The starting design was a nanobody modelled against a helical face of SarZ, an HTH-type transcriptional regulator from Bacillota. It sat there mainly on its CDR2 loop, with help from CDR3. All binding judgements here, like the structures behind them, were computed rather than measured.

The target sequence: MEKHSIGRYIASIYRYQSILINKQFEQYGIGCGQHTILINIALNPGINQKDLSERVKIDRANTHRAIKKLEALGYIHTDRDEDDKQIIRSCLTEKGEKLMPSIKSGLHDITEIMIKNFEDPEREEITNLLQKIEENVQKYVKSLRDDS

The starting nanobody: QVQLQESGGGTVQPGGSLKLSCSAAPEIDFRLRSVGWFRQAPGQEREFVAGIRGPLGVTYYADSVKGRFTISRDNAMNAVYLQMNSVKAEDTAVYYCAARDYGPDYNDGKGYDYWGQGTQVTVSS

Structure prediction before any mutation:
């Protein structure tokens, strides 16, 4: 069997995971372009678009489009900041809050597909290794930019 | 009245096979729900056997039946099946089909809103 790079595996896994996410959540009108945004708003109530874009690693234009779609679907609402009216903040609506258990279950099921037949030690080990890869790449990418 | 209907129960010899079926009225769409099989032997608490859930149809099994039982779903028939292979005396019980909204507690019978009346499976010579 031909040996493939870590990068090739990561790209392939991301593509297939995106297909599963789209299928899993289509009944809610959302997919891989919106689910990460929704989750990060749930974890960070009142987050502004700039911070949200940085957290999810999605450019501001696509972040804005995802926010508008989630707002149109009724899962979030946006309000102007009281101290700086140019800042727009996002929070879950009651409908969005009620959706989160289904999002959690859906992501859990996708994880179970990916690590089917892994023993418990393997499940923990793969998580730790992936975290190390993420940290290395994030640190390097940050070092390429001029921090202000 | 009866919203889920089980069938396929009966007597089977140890080591044999049996297939249970569960069907529901169209308004209980198994494609989008969590559907599970539970069983209860005399004098025992009801226990989770197997479940299938969500649009992706991910399956879950109790340790006691892994490798022997297989749950499946037929979306066209709005039905769920439990294929029981290599049955043991300990599998003797009333088997219940149950369904709930898609959610995290697939093996907790208390969260299930729809139940069948049960079908008896007896493993004996």
């Amino acid at each position: 069997m031909e040996k493939h790079s870590i990068g090739r595996y990561i790209a392939s896994i991301y593509r297939y995971q995106s297909i599963l996410i789209n299928k899993q959540f289509e009944q809610y009108g959302i997919g891989c372009g919106q689910h990460t945004i929704l989750i990060n708003i749930a974890l960070n109530p009142g987050i502004n678009q700039k911070d949200l874009s940085e957290r999810v690693k999605i450019d501001r234009a696509n972040t804005h489009r995802a926010i508008k779609k989630l707002e149109a679907l009724g899962y979030i609402h946006t309000d102007r900041d009281e101290d700086d009216k140019q800042i727009i903040r996002s929070c879950l609506t009651e409908k969005g809050e009620k959706l989160m258990p289904s999002i959690k279950s859906g992501l859990h099921d996708i994880t179970e597909i990916m690590i089917k037949n892994f023993e418990d030690p393997e499940r923990e080990e793969i998580t730790n290794l992936l975290q190390k890869i993420e940290e290395n790449v994030q640190k390097y990418v940050k070092s390429l930019r001029d921090d202000s | 009245q009866v919203q889920l209907q089980e069938s396929g129960g009966g007597t089977v010899q140890p080591g044999g096979s049996l297939k249970l079926s569960c069907s529901a009225a169209p308004e209980i769409d198994f494609r989008l729900r969590s559907v599970g099989w539970f069983r209860q032997a005399p004098g025992q608490e009801r226990e989770f056997v197997a479940g299938i859930r969500g649009p992706l149809g991910v399956t879950y099994y109790a340790d006691s039946v892994k490798g022997r039982f297989t749950i499946s779903r037929d979306n066209a028939m709005n039905a769920v099946y439990l294929q029981m292979n290599s049955v043991k005396a300990e599998d003797t019980a009333v088997y219940y089909c149950a369904a709930r909204d898609y959610g995290p507690d697939y093996n907790d019978g208390k969260g299930y809103d729809y139940w069948g009346q049960g079908t008896q499976v007896t493993v004996s010579s």

Numbering runs sequentially along each chain, not by an antibody scheme. In CDR2, L56 nestled among the target's L20, K23, Q24, I110 and I113, with P55 and V58 on either side. The binder's R53, Y60 and CDR3 residue Y102 all made polar contacts with target D109. Each variant was built on, and compared with, the best design so far, the incumbent.

The first swap, V58H, replaced a CDR2 valine that rested against target D109 and I113. The variant was a far poorer predicted binder. It had no reliable placement, perhaps because the imidazole ring was too bulky for that spot.

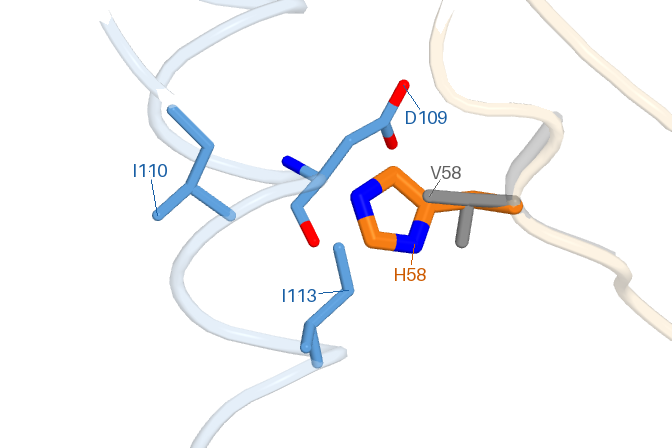
V58H overlaid on the earlier pose near target D109, I110 and I113, with the old side chain gray, the new one orange and target residues blue. Dashes in these pictures mark polar contacts in a single prediction; a bond that most other predictions lack is treated as absent in the text.

P55E+Y102N+P104N altered both loops. P55 had touched target Q24, and P104 grazed S105. Y102 had packed against and hydrogen-bonded to Q24, S105 and G106, besides its bond to D109. Much weaker binding was expected, and no convincing complex emerged. Losing the aromatic ring may have hurt, but so might freeing the backbone at two prolines.

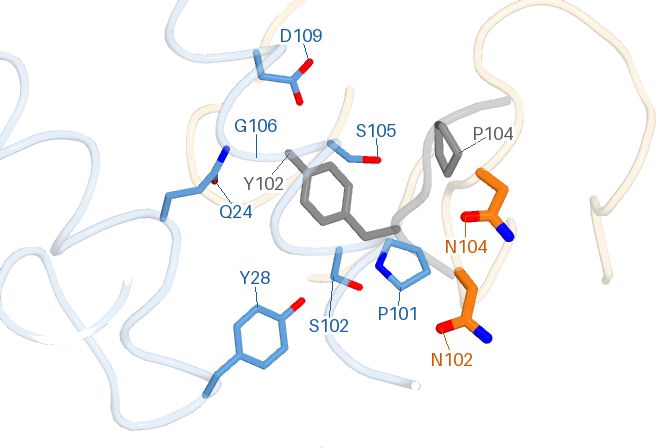
Y102N and P104N overlaid on the earlier pose, near target Q24, S105, G106 and D109.

Y60H shortened the CDR2 tyrosine that hydrogen-bonded to target D109 and leaned on D109 and E112. This gave a poorer predicted binder, with an uncertain pose. Histidine can donate a hydrogen bond, but probably could not reach as far as the tyrosine hydroxyl.

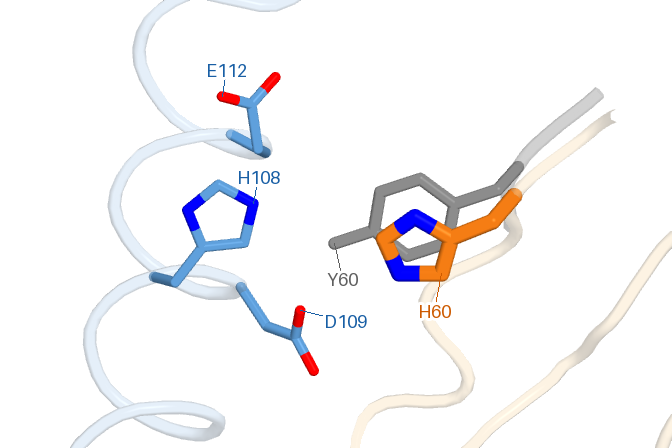
Y60H with target H108, D109 and E112.

In L56Q+G103L, the leucine lodged among target L20, I110 and I113 became polar, while a CDR3 glycine that brushed S105 gained a side chain. The result was expected to be a much weaker binder and could not be docked with confidence. An amide would suit that greasy patch badly, though crowding at 103 could also have contributed.

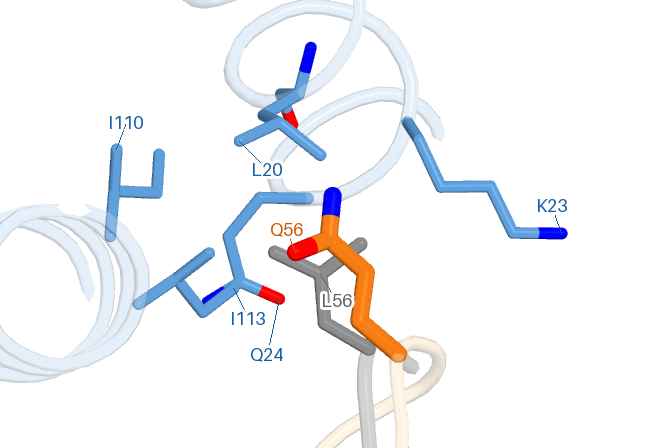
L56Q overlaid on the earlier pose, among target L20, K23, Q24, I110 and I113.

V58N put a small amide where valine had met target D109 and I113. Predicted binding was essentially unchanged, and the incumbent stayed. N58 still packed against D109 and added a hydrogen bond to its backbone, but the I113 contact went, as did the binder's Y60 contact with target E112. Gains and losses seemingly cancelled. Taken with the histidine result, this suggested that size mattered more than polarity at 58.

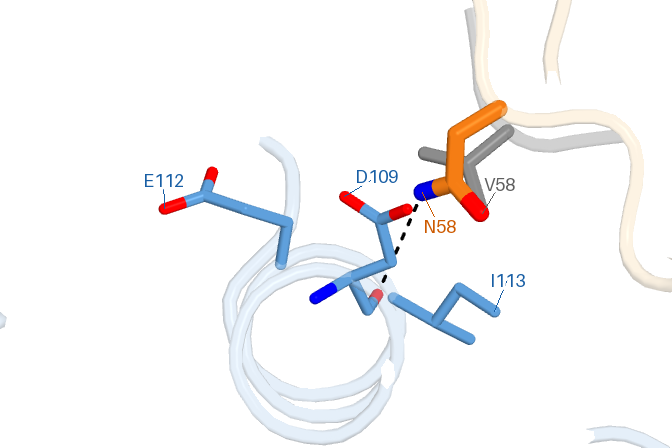
V58N beside target D109, E112 and I113.

L56F+Y60E enlarged the leucine in the hydrophobic patch and replaced the tyrosine bonded to target D109 with an acid. A far poorer predicted binder came out, without a dependable pose. Glutamate would likely be repelled by target D109 and E112, and phenylalanine may not have fitted the leucine's space.

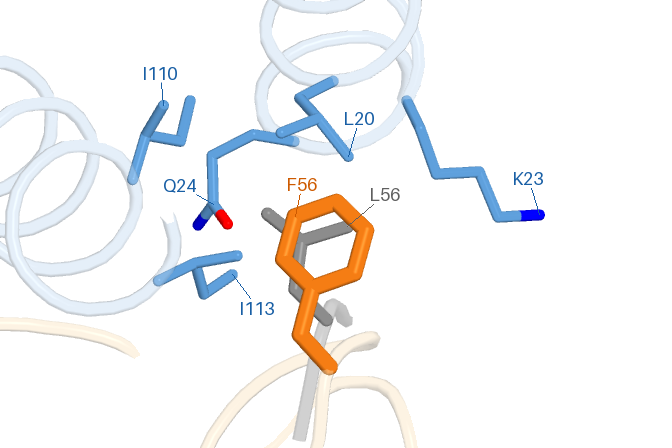
L56F among target L20, K23, Q24, I110 and I113.

Y60L exchanged that same tyrosine, with its contacts to target D109 and E112, for a purely aliphatic residue. The variant was expected to be a weaker binder. L60 made no persistent contact with the target, so hydrophobicity apparently could not substitute for tyrosine's length and hydroxyl.

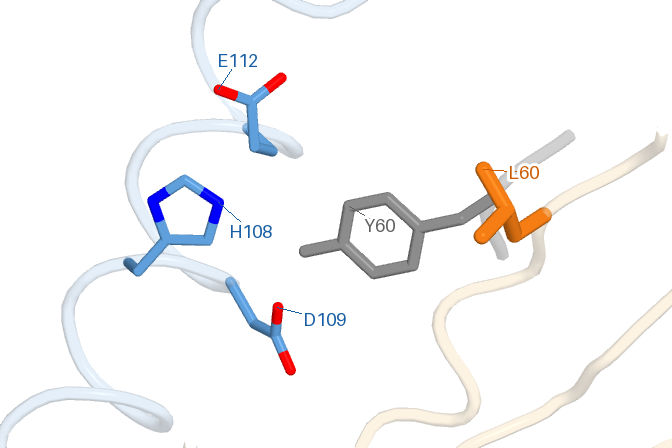
Y60L with target H108, D109 and E112.

Y102F removed only the hydroxyl from the CDR3 tyrosine that hydrogen-bonded to target Q24, D109 and the backbone of S105 and G106. It was a better predicted binder and became the incumbent. F102 gave up those bonds, kept its packing on Q24 and G106, and formed a backbone hydrogen bond with target S102. Burying a hydroxyl costs desolvation energy, so the plain ring may have settled more cheaply against tiny G106.

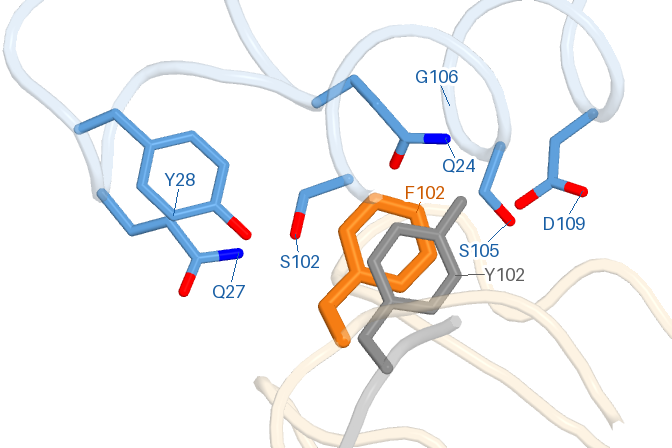
Y102F near target Q24, S102, S105, G106 and D109.

Y60L+P104S came next. In the new incumbent, Y60 packed against and bonded to target H108 as well as D109, still touching E112, while P104 only skimmed target P101 and S105. The pair was expected to bind much more weakly, and its placement was unreliable. Y60L had already been costly alone, and losing proline's rigidity may have compounded that.

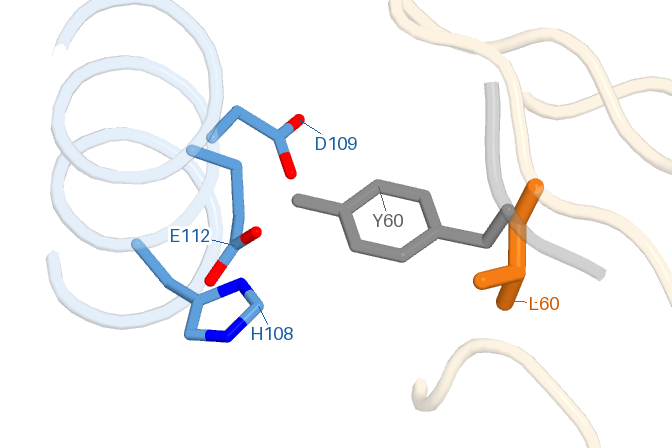
Y60L alongside target H108, D109 and E112.

L32K+R100G+F102Y involved a CDR1 leucine that just reached target Q27, a CDR3 arginine with no lasting target contact, and the ring lying on Q24 and G106. Together they made a better predicted binder, which took over as incumbent. K32 packed against Q27, Y102 regained hydrogen bonds to Q24 and D109, and the backbone of the binder's G103 bonded to target S105. G100 stayed out of contact. This variant alone could not show which swap helped.

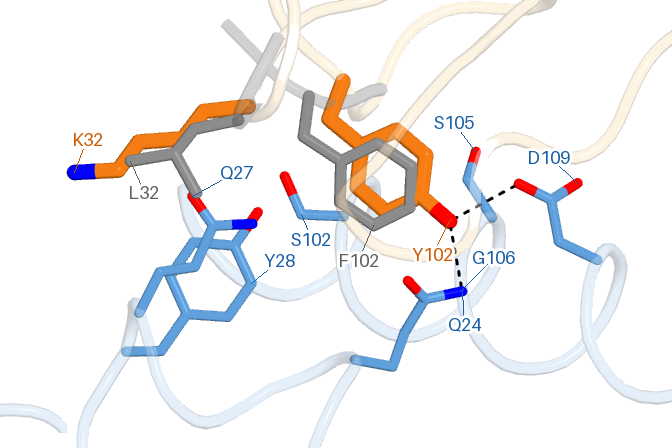
F102Y and L32K near target Q24, Q27, G106 and D109.

Y60T+Y102G cut back both tyrosines, one lying across target H108, D109 and E112, the other spanning Q24, S102, S105, G106 and D109. Expected binding was far weaker, with no trustworthy pose. Stripping out both rings presumably left too little surface to hold the target.

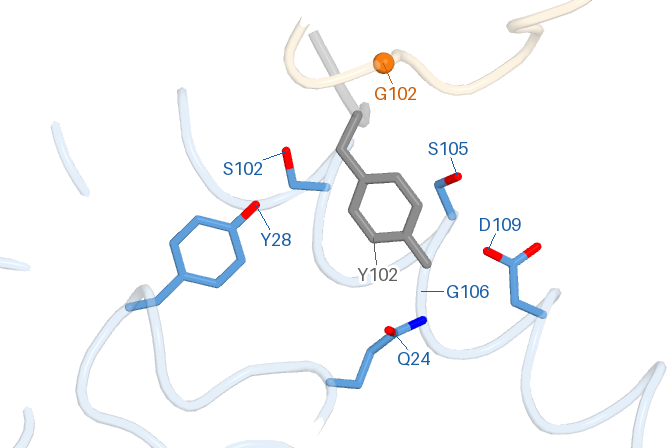
Y102G with target Q24, S102, S105, G106 and D109.

K32L+Y102F replaced the lysine against target Q27 and again removed the hydroxyl from the tyrosine bonded to Q24 and D109. This variant was expected to be a stronger binder and became the incumbent. L32 kept the Q27 contact, F102 packed on target Q24, S102 and G106, and the binder's R53 gained packing and a backbone hydrogen bond at target S105.

The design now differed from the earlier Y102F incumbent only by R100G, which pointed to that swap as the source of the gain between them. Since neither residue at 100 held a target contact, the effect was probably indirect, perhaps through the shape of CDR3.

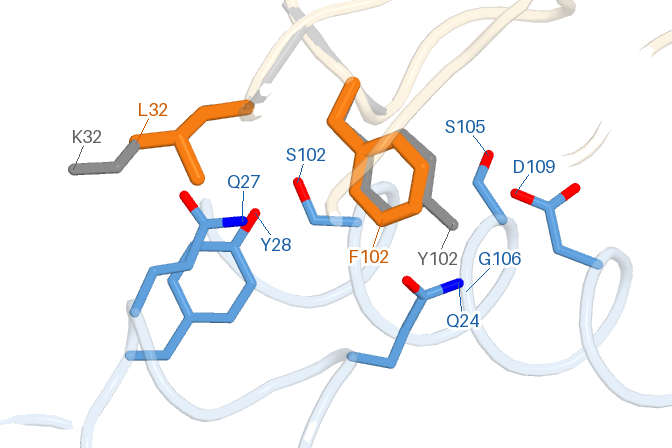
Y102F and K32L near target Q24, Q27, S102 and G106.

R53P+P55I changed the CDR2 arginine that salt-bridged to target D109 and bonded to S105, along with the proline now touching K23 and Q24. The combination was a far poorer predicted binder and found no settled position. Proline cannot replace arginine's charge or hydrogen bonds, and both swaps could have distorted the loop.

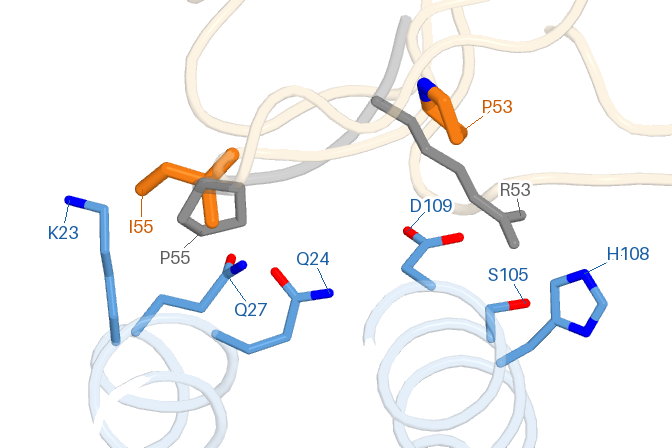
R53P and P55I overlaid on the earlier pose, near target K23, Q24, S105 and D109.

P55F+L56V+G103S enlarged the residue against target K23 and Q24, shortened the leucine reaching L20, I110 and I113, and replaced the glycine whose backbone bonded to S105. A much weaker binder was expected, and the docking was inconclusive. Valine may have underfilled the hydrophobic patch, but its effect could not be separated from the others.

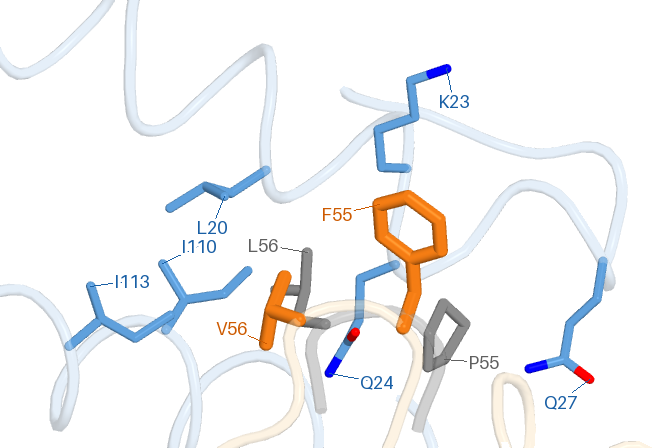
L56V and P55F near target L20, K23, Q24, I110 and I113.

R53G+F102Y removed the side chain engaging target S105 and D109 and restored the hydroxyl to the ring on Q24, S102 and G106. Here the predicted binder was far poorer, lacking a credible pose. Tyrosine at 102 had been compatible with earlier incumbents, so the missing arginine was the likelier cause.

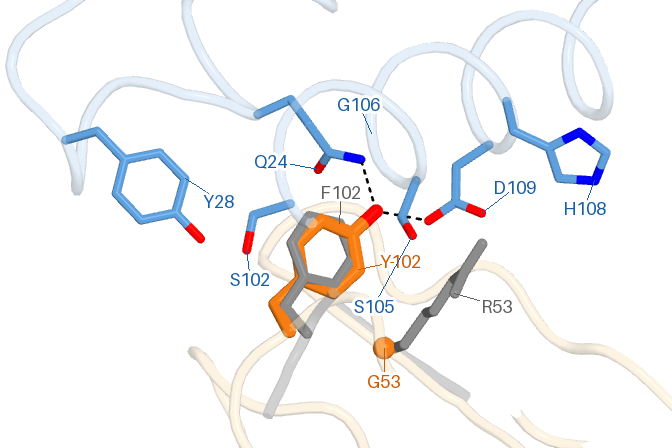
F102Y and R53G near target Q24, S105, G106 and D109.

P55Y+L56V+V58W reworked the CDR2 stretch covering target L20, K23, Q24, D109, I110 and I113. It was expected to be a far weaker binder, and no clear binding mode appeared. Large rings flanking a shortened central residue may have kept the loop from seating.

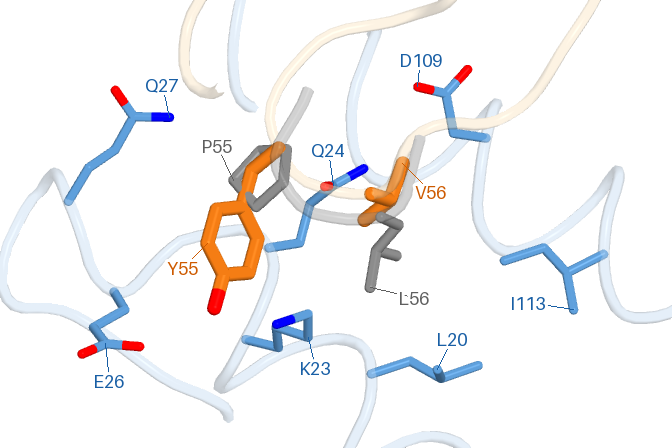
L56V and P55Y overlaid on the earlier pose, near target L20, K23, Q24 and I113.

L32W+G54S+L56Y changed the leucine on target Q27, a CDR2 glycine that grazed Q24, and the leucine in the hydrophobic patch. The variant proved a much poorer predicted binder, with doubtful placement. Tyrosine may have overfilled the patch, although the other swaps could also have caused clashes or strain.

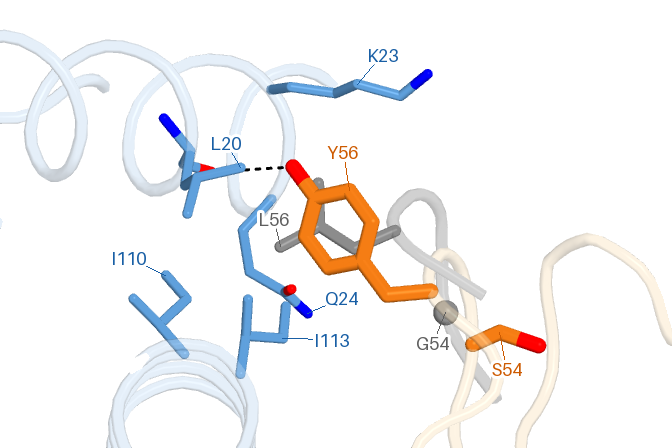
L56Y and G54S near target L20, K23, Q24, I110 and I113.

The best design overall was the one reached by K32L+Y102F, which amounted to R100G+Y102F relative to the start. It was a far better predicted binder than the starting nanobody, with a confidently modelled interface.

Its sequence: QVQLQESGGGTVQPGGSLKLSCSAAPEIDFRLRSVGWFRQAPGQEREFVAGIRGPLGVTYYADSVKGRFTISRDNAMNAVYLQMNSVKAEDTAVYYCAAGDFGPDYNDGKGYDYWGQGTQVTVSS

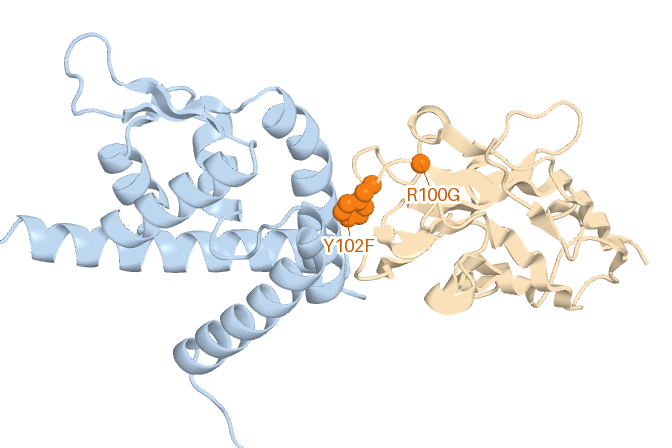
The final complex, with the target pale blue, the binder pale orange and side chains that differ from the start as orange spheres.

For this face of SarZ, the predictions favored a binder that filled the hydrophobic patch while satisfying nearby D109. That meant leucine at 56 against target L20, I110 and I113, arginine at 53 for D109 and S105, and tyrosine at 60 across H108, D109 and E112. Position 102 wanted an aromatic ring over target Q24 and G106, preferably phenylalanine. Position 58 accepted a compact valine or asparagine, and glycine was preferred to arginine at 100.

The predictions argued against a ring at 58 and a shorter residue at 60. Every variant that altered the binder's R53, G54, P55, L56, G103 or P104 also fared far worse, though always with other swaps present, so keeping those residues is a sensible default rather than an individually demonstrated requirement.